# Substitutions in a minibinder against a bacterial DUF192 domain-containing protein

The target was a bacterial DUF192 domain-containing protein.

Target sequence: MAKPTLCAWRGEQKVLENVILANHFFSRLKGLLGRKSIAPDQGLLIRPCHSVHTMGMKFSIGVVFLDKDGKILHLILDMAPGRFSPVIKGARQVLELQPERLQSLNLNIGEYLRFAL

Starting minibinder: DELAGFSPEDIRTMAEILEIMLRMAEEAEKRFGNPNFPYIFPYAMPMPSENIENIKDYKEFLRRGIEKLRRALQ

Backbone model:
Amino acid sequence: MAKPTLCAWRGEQKVLENVILANHFFSRLKGLLGRKSIAPDQGLLIRPCHSVHTMGMKFSIGVVFLDKDGKILHLILDMAPGRFSPVIKGARQVLELQPERLQSLNLNIGEYLRFAL
Amino acid sequence: DELAGFSPEDIRTMAEILEIMLRMAEEAEKRFGNPNFPYIFPYAMPMPSENIENIKDYKEFLRRGIEKLRRALQ
């Protein structure tokens, strides 16, 4: 049975259509382990979260650090496998997505993302 | 079961990640004593949602996580 996923919105613009929520400790720790790639419309929202890793991953990710209200605090456009991110002060959730997709969105620090079914 | 659907390879990698985090917490403890567990420490991937107030409590949380992951591999 497929789990319901969220859409990510920038204002009225839908920016991702297939965002999976990871909100338990081991699901947050696992992240995207075991995947071979991530599709352009897919994302993983890790909540709560203020730092991520790519240990054991096979591909790069784009990373968006958000406060509790969805305000963008920091971006890593391309995070290679085998890394830990810094802890981002104020971050309460983190969105992981395809690096090329993140670049194409041209998101800015201070903008808001909203996540809804 | 929180680990339902996780592959043994993923569980092994997760345990290794927690072991790295535990070593980082031990180094921080050596340098800074028992600091409160603030958002700015690079060792704190999971948010402290369960009354993890300092680095010694964080280390214990990590140890219990490692134990659970290793038990799931047996």
């Amino acid at each position: 049975m497929a789990k319901p996923t969220l859409c990510a919105w920038r204002g009225e613009q839908k920016v991702l259509e297939n965002v999976i929520l990871a909100n338990h400790f081991f699901s947050r720790l696992k992240g995207l382990l075991g995947r071979k790639s991530i599709a352009p419309d897919q994302g993983l929202l890790i909540r709560p979260c203020h730092s991520v890793h790519t240990m054991g991953m096979k591909f790069s990710i784009g990373v968006v650090f958000l406060d509790k209200d969805g305000k963008i605090l920091h971006l890593i456009l391309d995070m290679a496998p085998g890394r830990f991110s810094p802890v981002i002060k104020g971050a309460r959730q983190v969105l992981e997505l395809q690096p090329e997709r993140l670049q194409s969105l041209n998101l800015n620090i201070g903008e808001y993302l909203r996540f809804a079914l | 079961d929180e680990l339902a659907g996780f592959s043994p390879e993923d569980i092994r990698t997760m345990a290794e990640i927690l072991e790295i985090m535990l070593r980082m917490a031990e180094e921080a403890e050596k340098r800074f004593g028992n600091p409160n567990f603030p958002y700015i420490f690079p060792y704190a991937m999971p948010m402290p949602s369960e009354n993890i107030e300092n680095i010694k409590d964080y280390k214990e949380f990590l140890r219990r996580g490692i134990e659970k992951l290793r038990r799931a591999l047996q």

All structures and binding outcomes described here were computed, and none was measured.

## Helix 1, helix 2 and the adjoining loop

Step 1 made the substitution D10->V in binder helix 1, where the aspartate had rested against target L33. The variant was a better predicted binder and became the running best. V10 kept the L33 contact and also reached target K30. A nonpolar side chain probably suited the leucine and the hydrocarbon stem of the lysine better than a carboxylate, which is costly to remove from water.

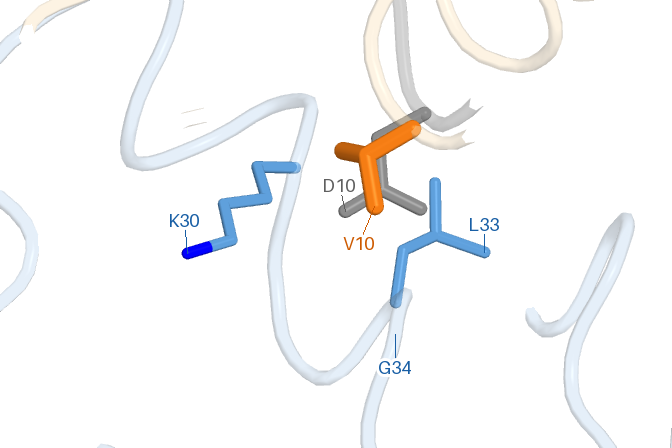
D10->V beside target K30, L33 and G34, with the old side chain in gray, the new one in orange and target residues in blue. Here and below, any dashes link polar atoms that lie close in one sampled model; the text follows the consensus of the predictions, so the two can differ.

Step 2 tested P42->A in helix 2, where the proline had lain against target F84. Predicted binding was essentially unchanged, so the running best stood. A42 gave up that contact and formed a backbone hydrogen bond to target S51, and the loss and gain may have offset each other.

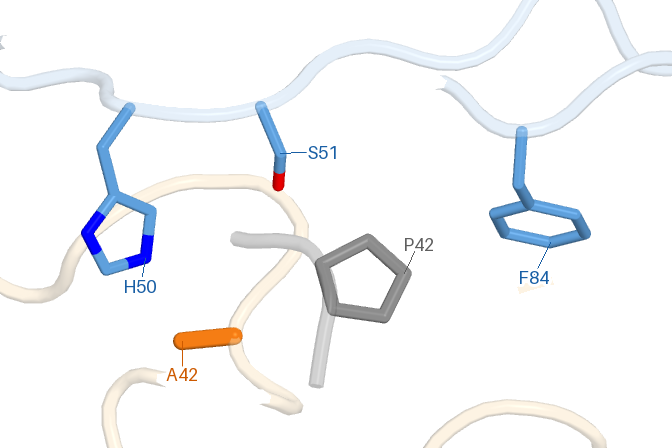
P42->A with target H50, S51 and F84.

Step 3 combined M14->L/M45->L. M14, in helix 1, had touched target F26, L29 and K30, while M45, in the loop after helix 2, had touched target P48, C49, H50 and R92. The pair made no appreciable difference to predicted binding and was not retained. L14 traded F26 for target L33, L45 had no consistent partner, and binder I17 lost target L29. The contacts did not explain why these losses were tolerated.

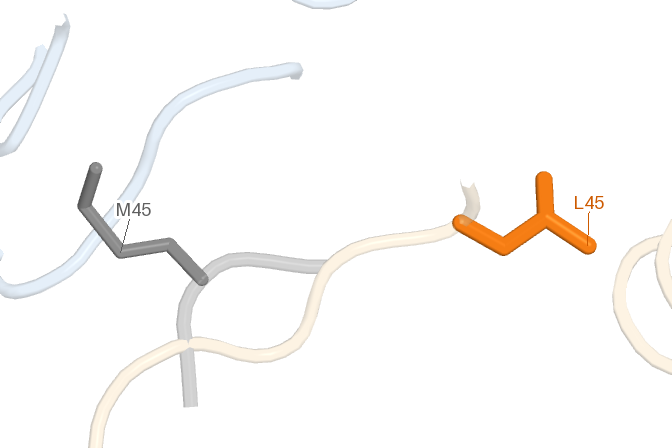
M45->L, with the old binder overlaid on the new pose and no target residue near enough to be drawn.

Step 4 introduced F41->R/P42->K in helix 2. F41 had only grazed target H50 and V87, and P42 had contacted target F84. Together the substitutions were predicted to boost binding, and both were carried forward. R41 remained as peripheral as the phenylalanine, K42 lay against V87, and binder P46 gained a contact with target L29. Replacing a rigid proline and a little-used aromatic ring may have let this segment settle differently, but neither substitution could be credited alone.

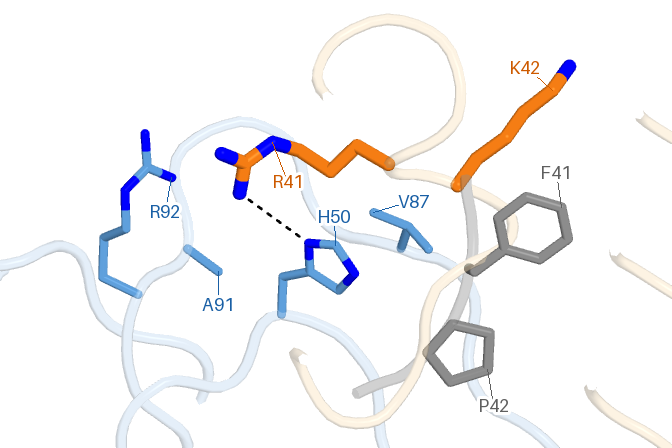
F41->R/P42->K near target H50, V87, A91 and R92, with the old binder overlaid on the new pose.

## Residues around target F25 and F26

In step 5, G65->K added a side chain in helix 3, where the glycine had made only marginal contact with target F26. This yielded a better predicted binder, which became the running best. K65 packed against both target F25 and F26. Its long aliphatic stem probably covered ring surface that glycine could not reach, and lysine is also more favorable in a helix.

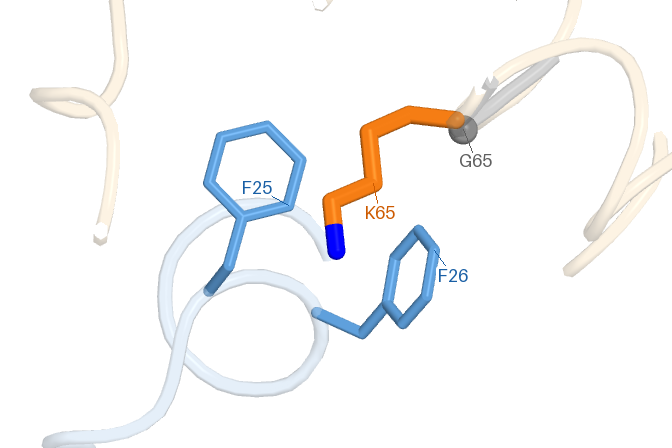
G65->K beside target F25 and F26.

Step 6 paired S49->D/K68->E. The loop residue S49 had brushed target F25 and R28, and K68, in helix 3, had rested on target F26. The combination was predicted to boost binding and was kept. D49 contacted target H24 and F25, hydrogen-bonded to the F25 backbone and formed a salt bridge with R28, while E68 stayed on F26. Elsewhere, binder F6, M45 and M47 lost target F26, H53 and C49, respectively. Added negative charge may have suited this basic region of the target, although the separate contributions were not resolved.

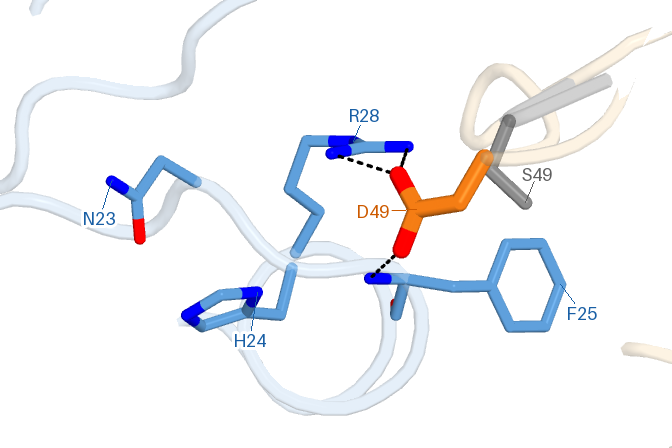
S49->D with target N23, H24, F25 and R28.

Step 7 examined M14->L alone, replacing the methionine that touched target F26, L29 and K30. The variant was neither a better nor a poorer predicted binder, and M14 stayed. Leucine again shifted from F26 to target L33, and binder I17 again lost L29. Binder E2 gained target H24 and hydrogen bonds to the backbone of target F25 and S27, whereas D49 lost its hydrogen bond and salt bridge. Position 14 apparently accepted another hydrophobic residue of similar size.

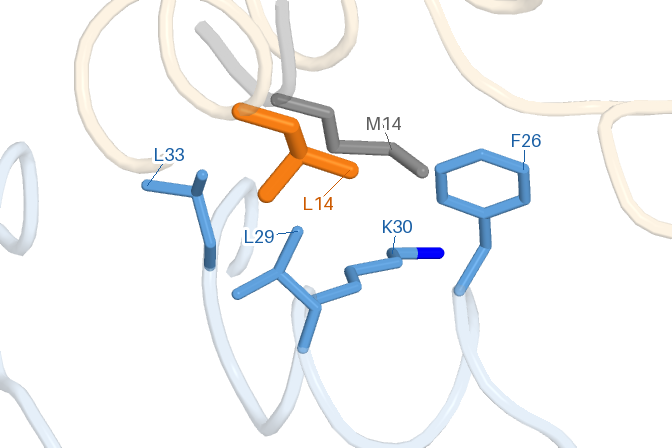
M14->L among target F26, L29, K30 and L33.

Step 8 reversed a charge near the binder's N-terminus with E2->K, at a residue that had leaned on target F26. Predicted binding held about level, and the substitution was dropped. K2 made no persistent target contact, and the polar bonds of binder D49 again disappeared. This suggested that neither those bonds nor the E2 contact was essential.

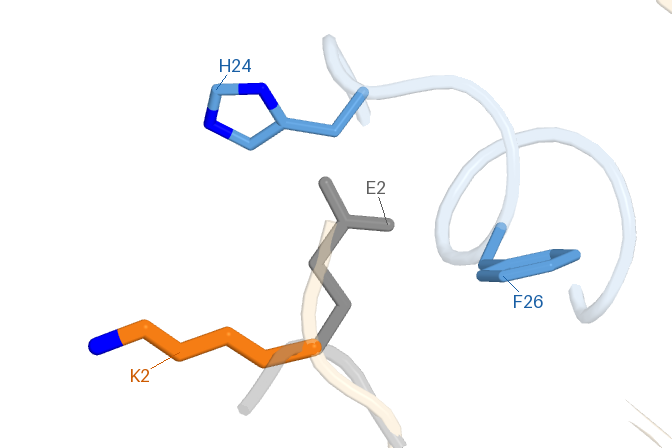
E2->K near target H24 and F26.

Step 9 made the substitution E68->W, where the glutamate had contacted target F26. The predictions showed no real change in binding, so E68 was retained. W68 touched the same residue, binder F6 regained F26, and D49 once more lost its polar bonds. The large ring found no additional partner, which may explain why it offered no advantage.

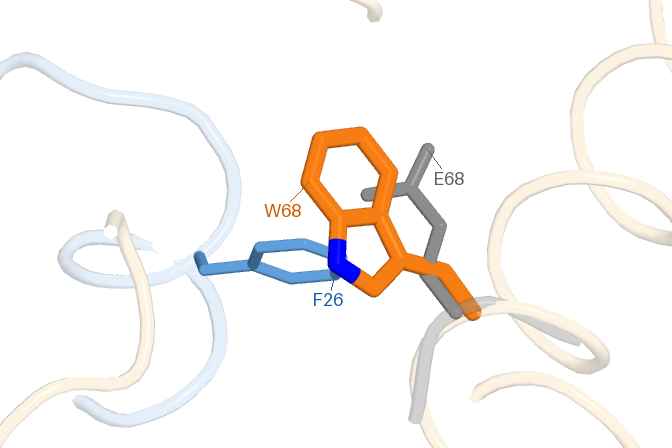
E68->W beside target F26.

## The loop after helix 2 and its neighbors

Step 10 tested P46->F in the loop, where the proline had packed against target F25, R28 and L29. The result was a comparable predicted binder, and the running best was unchanged. F46 kept R28 and L29 but exchanged F25 for target H53. Binder I17 replaced M21 on target F84, E2 gained contacts with target H24 and the F25 backbone, and the D49 salt bridge was lost. The larger ring seemed to redistribute packing without improving it.

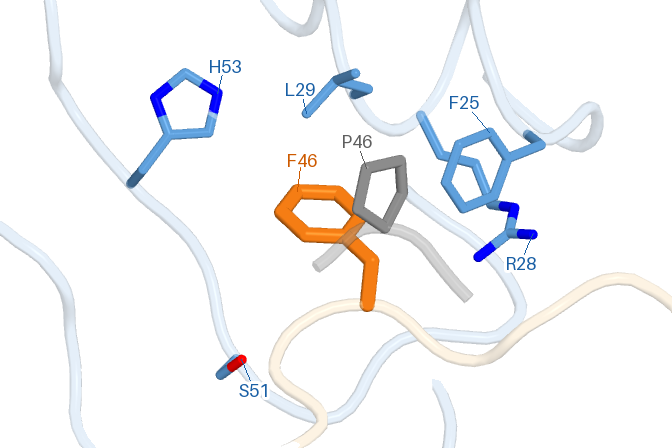
P46->F with target F25, R28, L29, S51 and H53.

In step 11, D49->P removed the aspartate that had contacted target H24 and F25, with a hydrogen bond to the F25 backbone and a salt bridge to target R28. The proline variant was a better predicted binder and became the running best. P49 itself had no stable target contact. However, binder I17 gained target F84, M47 regained target C49, and M45 moved off target V52 and regained H53. Proline restricts the backbone and may have held the loop in a shape that packed well, outweighing polar bonds that had already appeared dispensable.

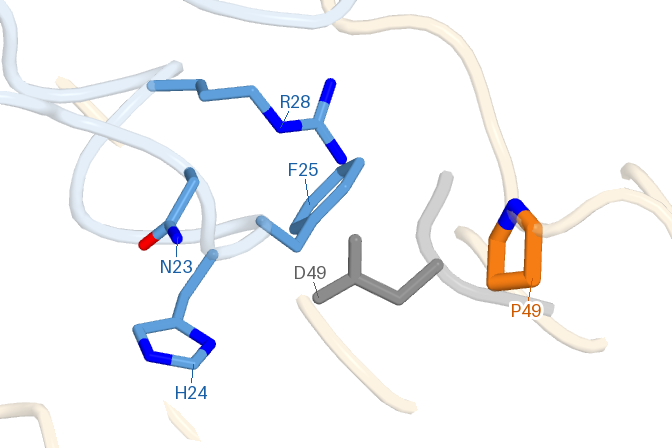
D49->P near target N23, H24, F25 and R28.

Step 12 combined V10->W/M45->K. V10 had touched target K30 and L33, and M45 by then lay against target S51, H53 and F84. The pair was predicted to diminish binding sharply and was rejected. No reliable bound arrangement emerged, so new contacts could not be assigned. Tryptophan may have been too bulky at position 10, or lysine may have brought charge into a covered site, but the two effects could not be separated.

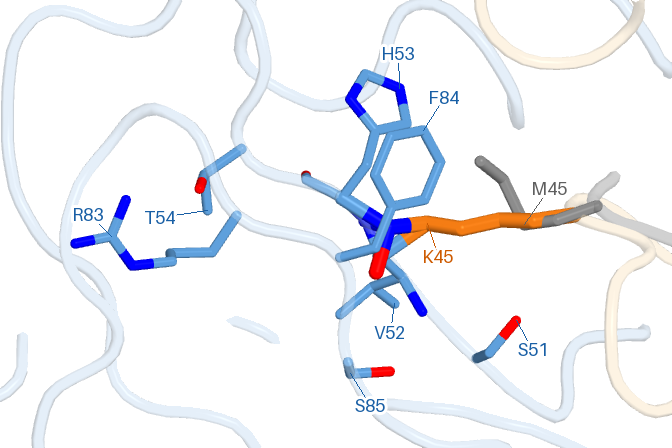
M45->K with target S51, V52, H53, T54, R83, F84 and S85.

Step 13 introduced M14->D in place of the methionine that packed against target F26, L29 and K30. This was a far poorer predicted binder and was discarded. The complex could not be modelled with confidence. Since leucine had been tolerated here, the likely cause was a short, charged side chain in a site that needed hydrophobic bulk.

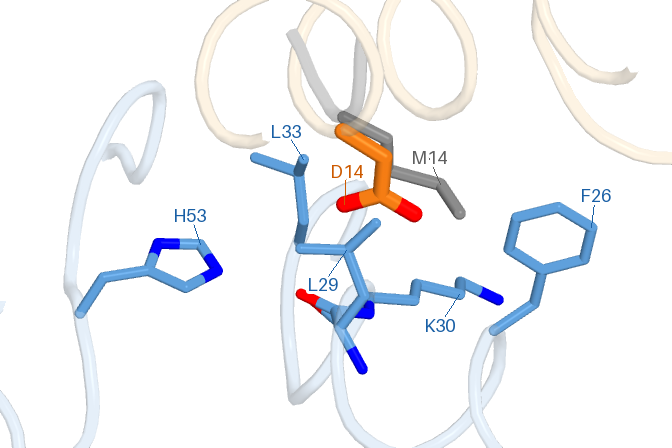
M14->D near target F26, L29, K30, L33 and H53, with the variant overlaid on the earlier design's pose.

Step 14 joined M14->L/M47->E. M14 had the same partners as before, while M47 had contacted target P48, C49 and H50 and made a backbone hydrogen bond to target R28. Predicted binding diminished, and neither substitution was kept. E47 preserved the hydrogen bond and H50 but lost P48 and C49. L14 lost target F26, and binder I17 lost target L29, H53 and M55, despite new contacts from binder F6, K42 and M45. Because M14->L alone had been neutral in an earlier design, glutamate on a largely nonpolar patch was the likelier cause, though it was not tested alone.

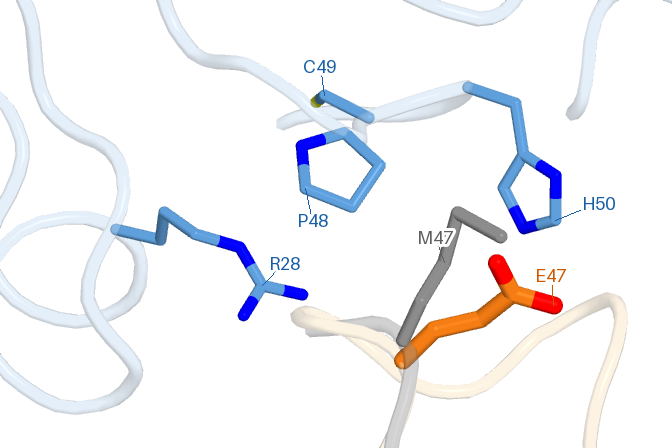
M47->E with target R28, P48, C49 and H50.

## Helix 3 and the loop before helix 2

Step 15 made the substitution F61->I in helix 3, where the phenylalanine had packed against target F25. The change was predicted to diminish binding, so F61 remained. I61 scarcely reached F25. Binder F6 gained target F26, but K42 lost its backbone hydrogen bond to target H50, Y43 lost target V87 and M45 lost target H53. The shorter, branched side chain probably could not replace the ring-to-ring packing.

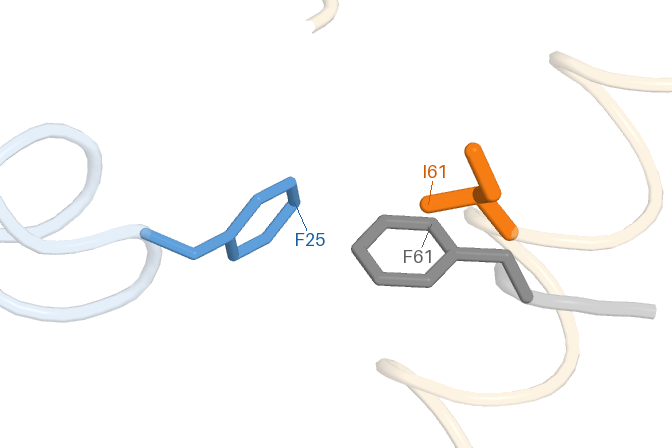
F61->I beside target F25.

Step 16 tested N36->P at a loop position with no sustained target contact. It gave a poorer predicted binder and was not adopted. P36 also stayed clear of the target. Binder K42 lost its hydrogen bond to target H50, Y43 lost target V87 and P46 lost target R28, while F6 and R41 gained target F26 and H50, respectively. The effect was presumably indirect, with proline altering the backbone leading into helix 2.

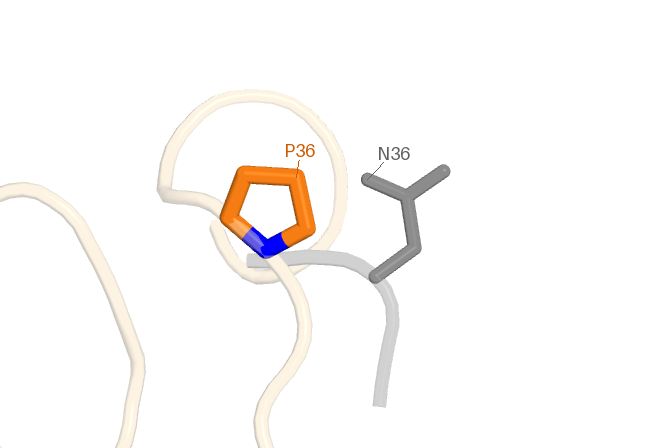
N36->P, with the old binder overlaid on the new pose and no target residue within drawing range.

## The resulting design and the target's preferences

The best design overall came from step 11 and differed from the start by D10->V/F41->R/P42->K/S49->P/G65->K/K68->E. It was a far better predicted binder than the starting minibinder, with a confidently modelled interface.

Final design: DELAGFSPEVIRTMAEILEIMLRMAEEAEKRFGNPNFPYIRKYAMPMPPENIENIKDYKEFLRRKIEELRRALQ

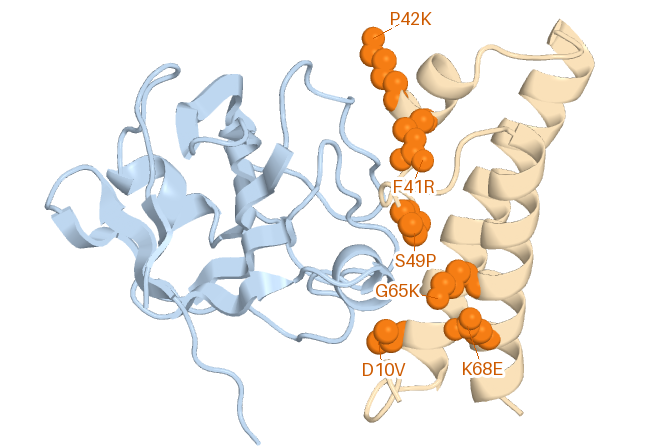
The whole final complex, with the target in pale blue, the binder in pale orange and side chains that differ from the start as orange spheres.

The predictions favored nonpolar coverage of target F25, F26, L29, K30 and L33. Binder helix 1 supplied it through valine at position 10, methionine or leucine at 14, and the untested I17 and L18, with I17 also reaching target H53, M55 and F84. In helix 3, they favored an aromatic ring at 61 and a long side chain at 65, against the target's paired phenylalanines.

Binder residues 42 to 47 carried the other part of the interface, with backbone hydrogen bonds from K42 and A44 to target H50 and from M47 to target R28. The favored design held R41 and K42 together, methionines at 45 and 47, and a proline at 49 that probably shaped the loop. Positions 2, 46 and 68 tolerated the alternatives tried.

The predictions argued against aspartate at binder position 14, isoleucine at 61 and proline at 36, and against the pairs V10->W/M45->K and M14->L/M47->E. Overall, they favored well-fitted hydrophobic packing and a suitably shaped loop over extra bulk or a salt bridge at the edge of the interface.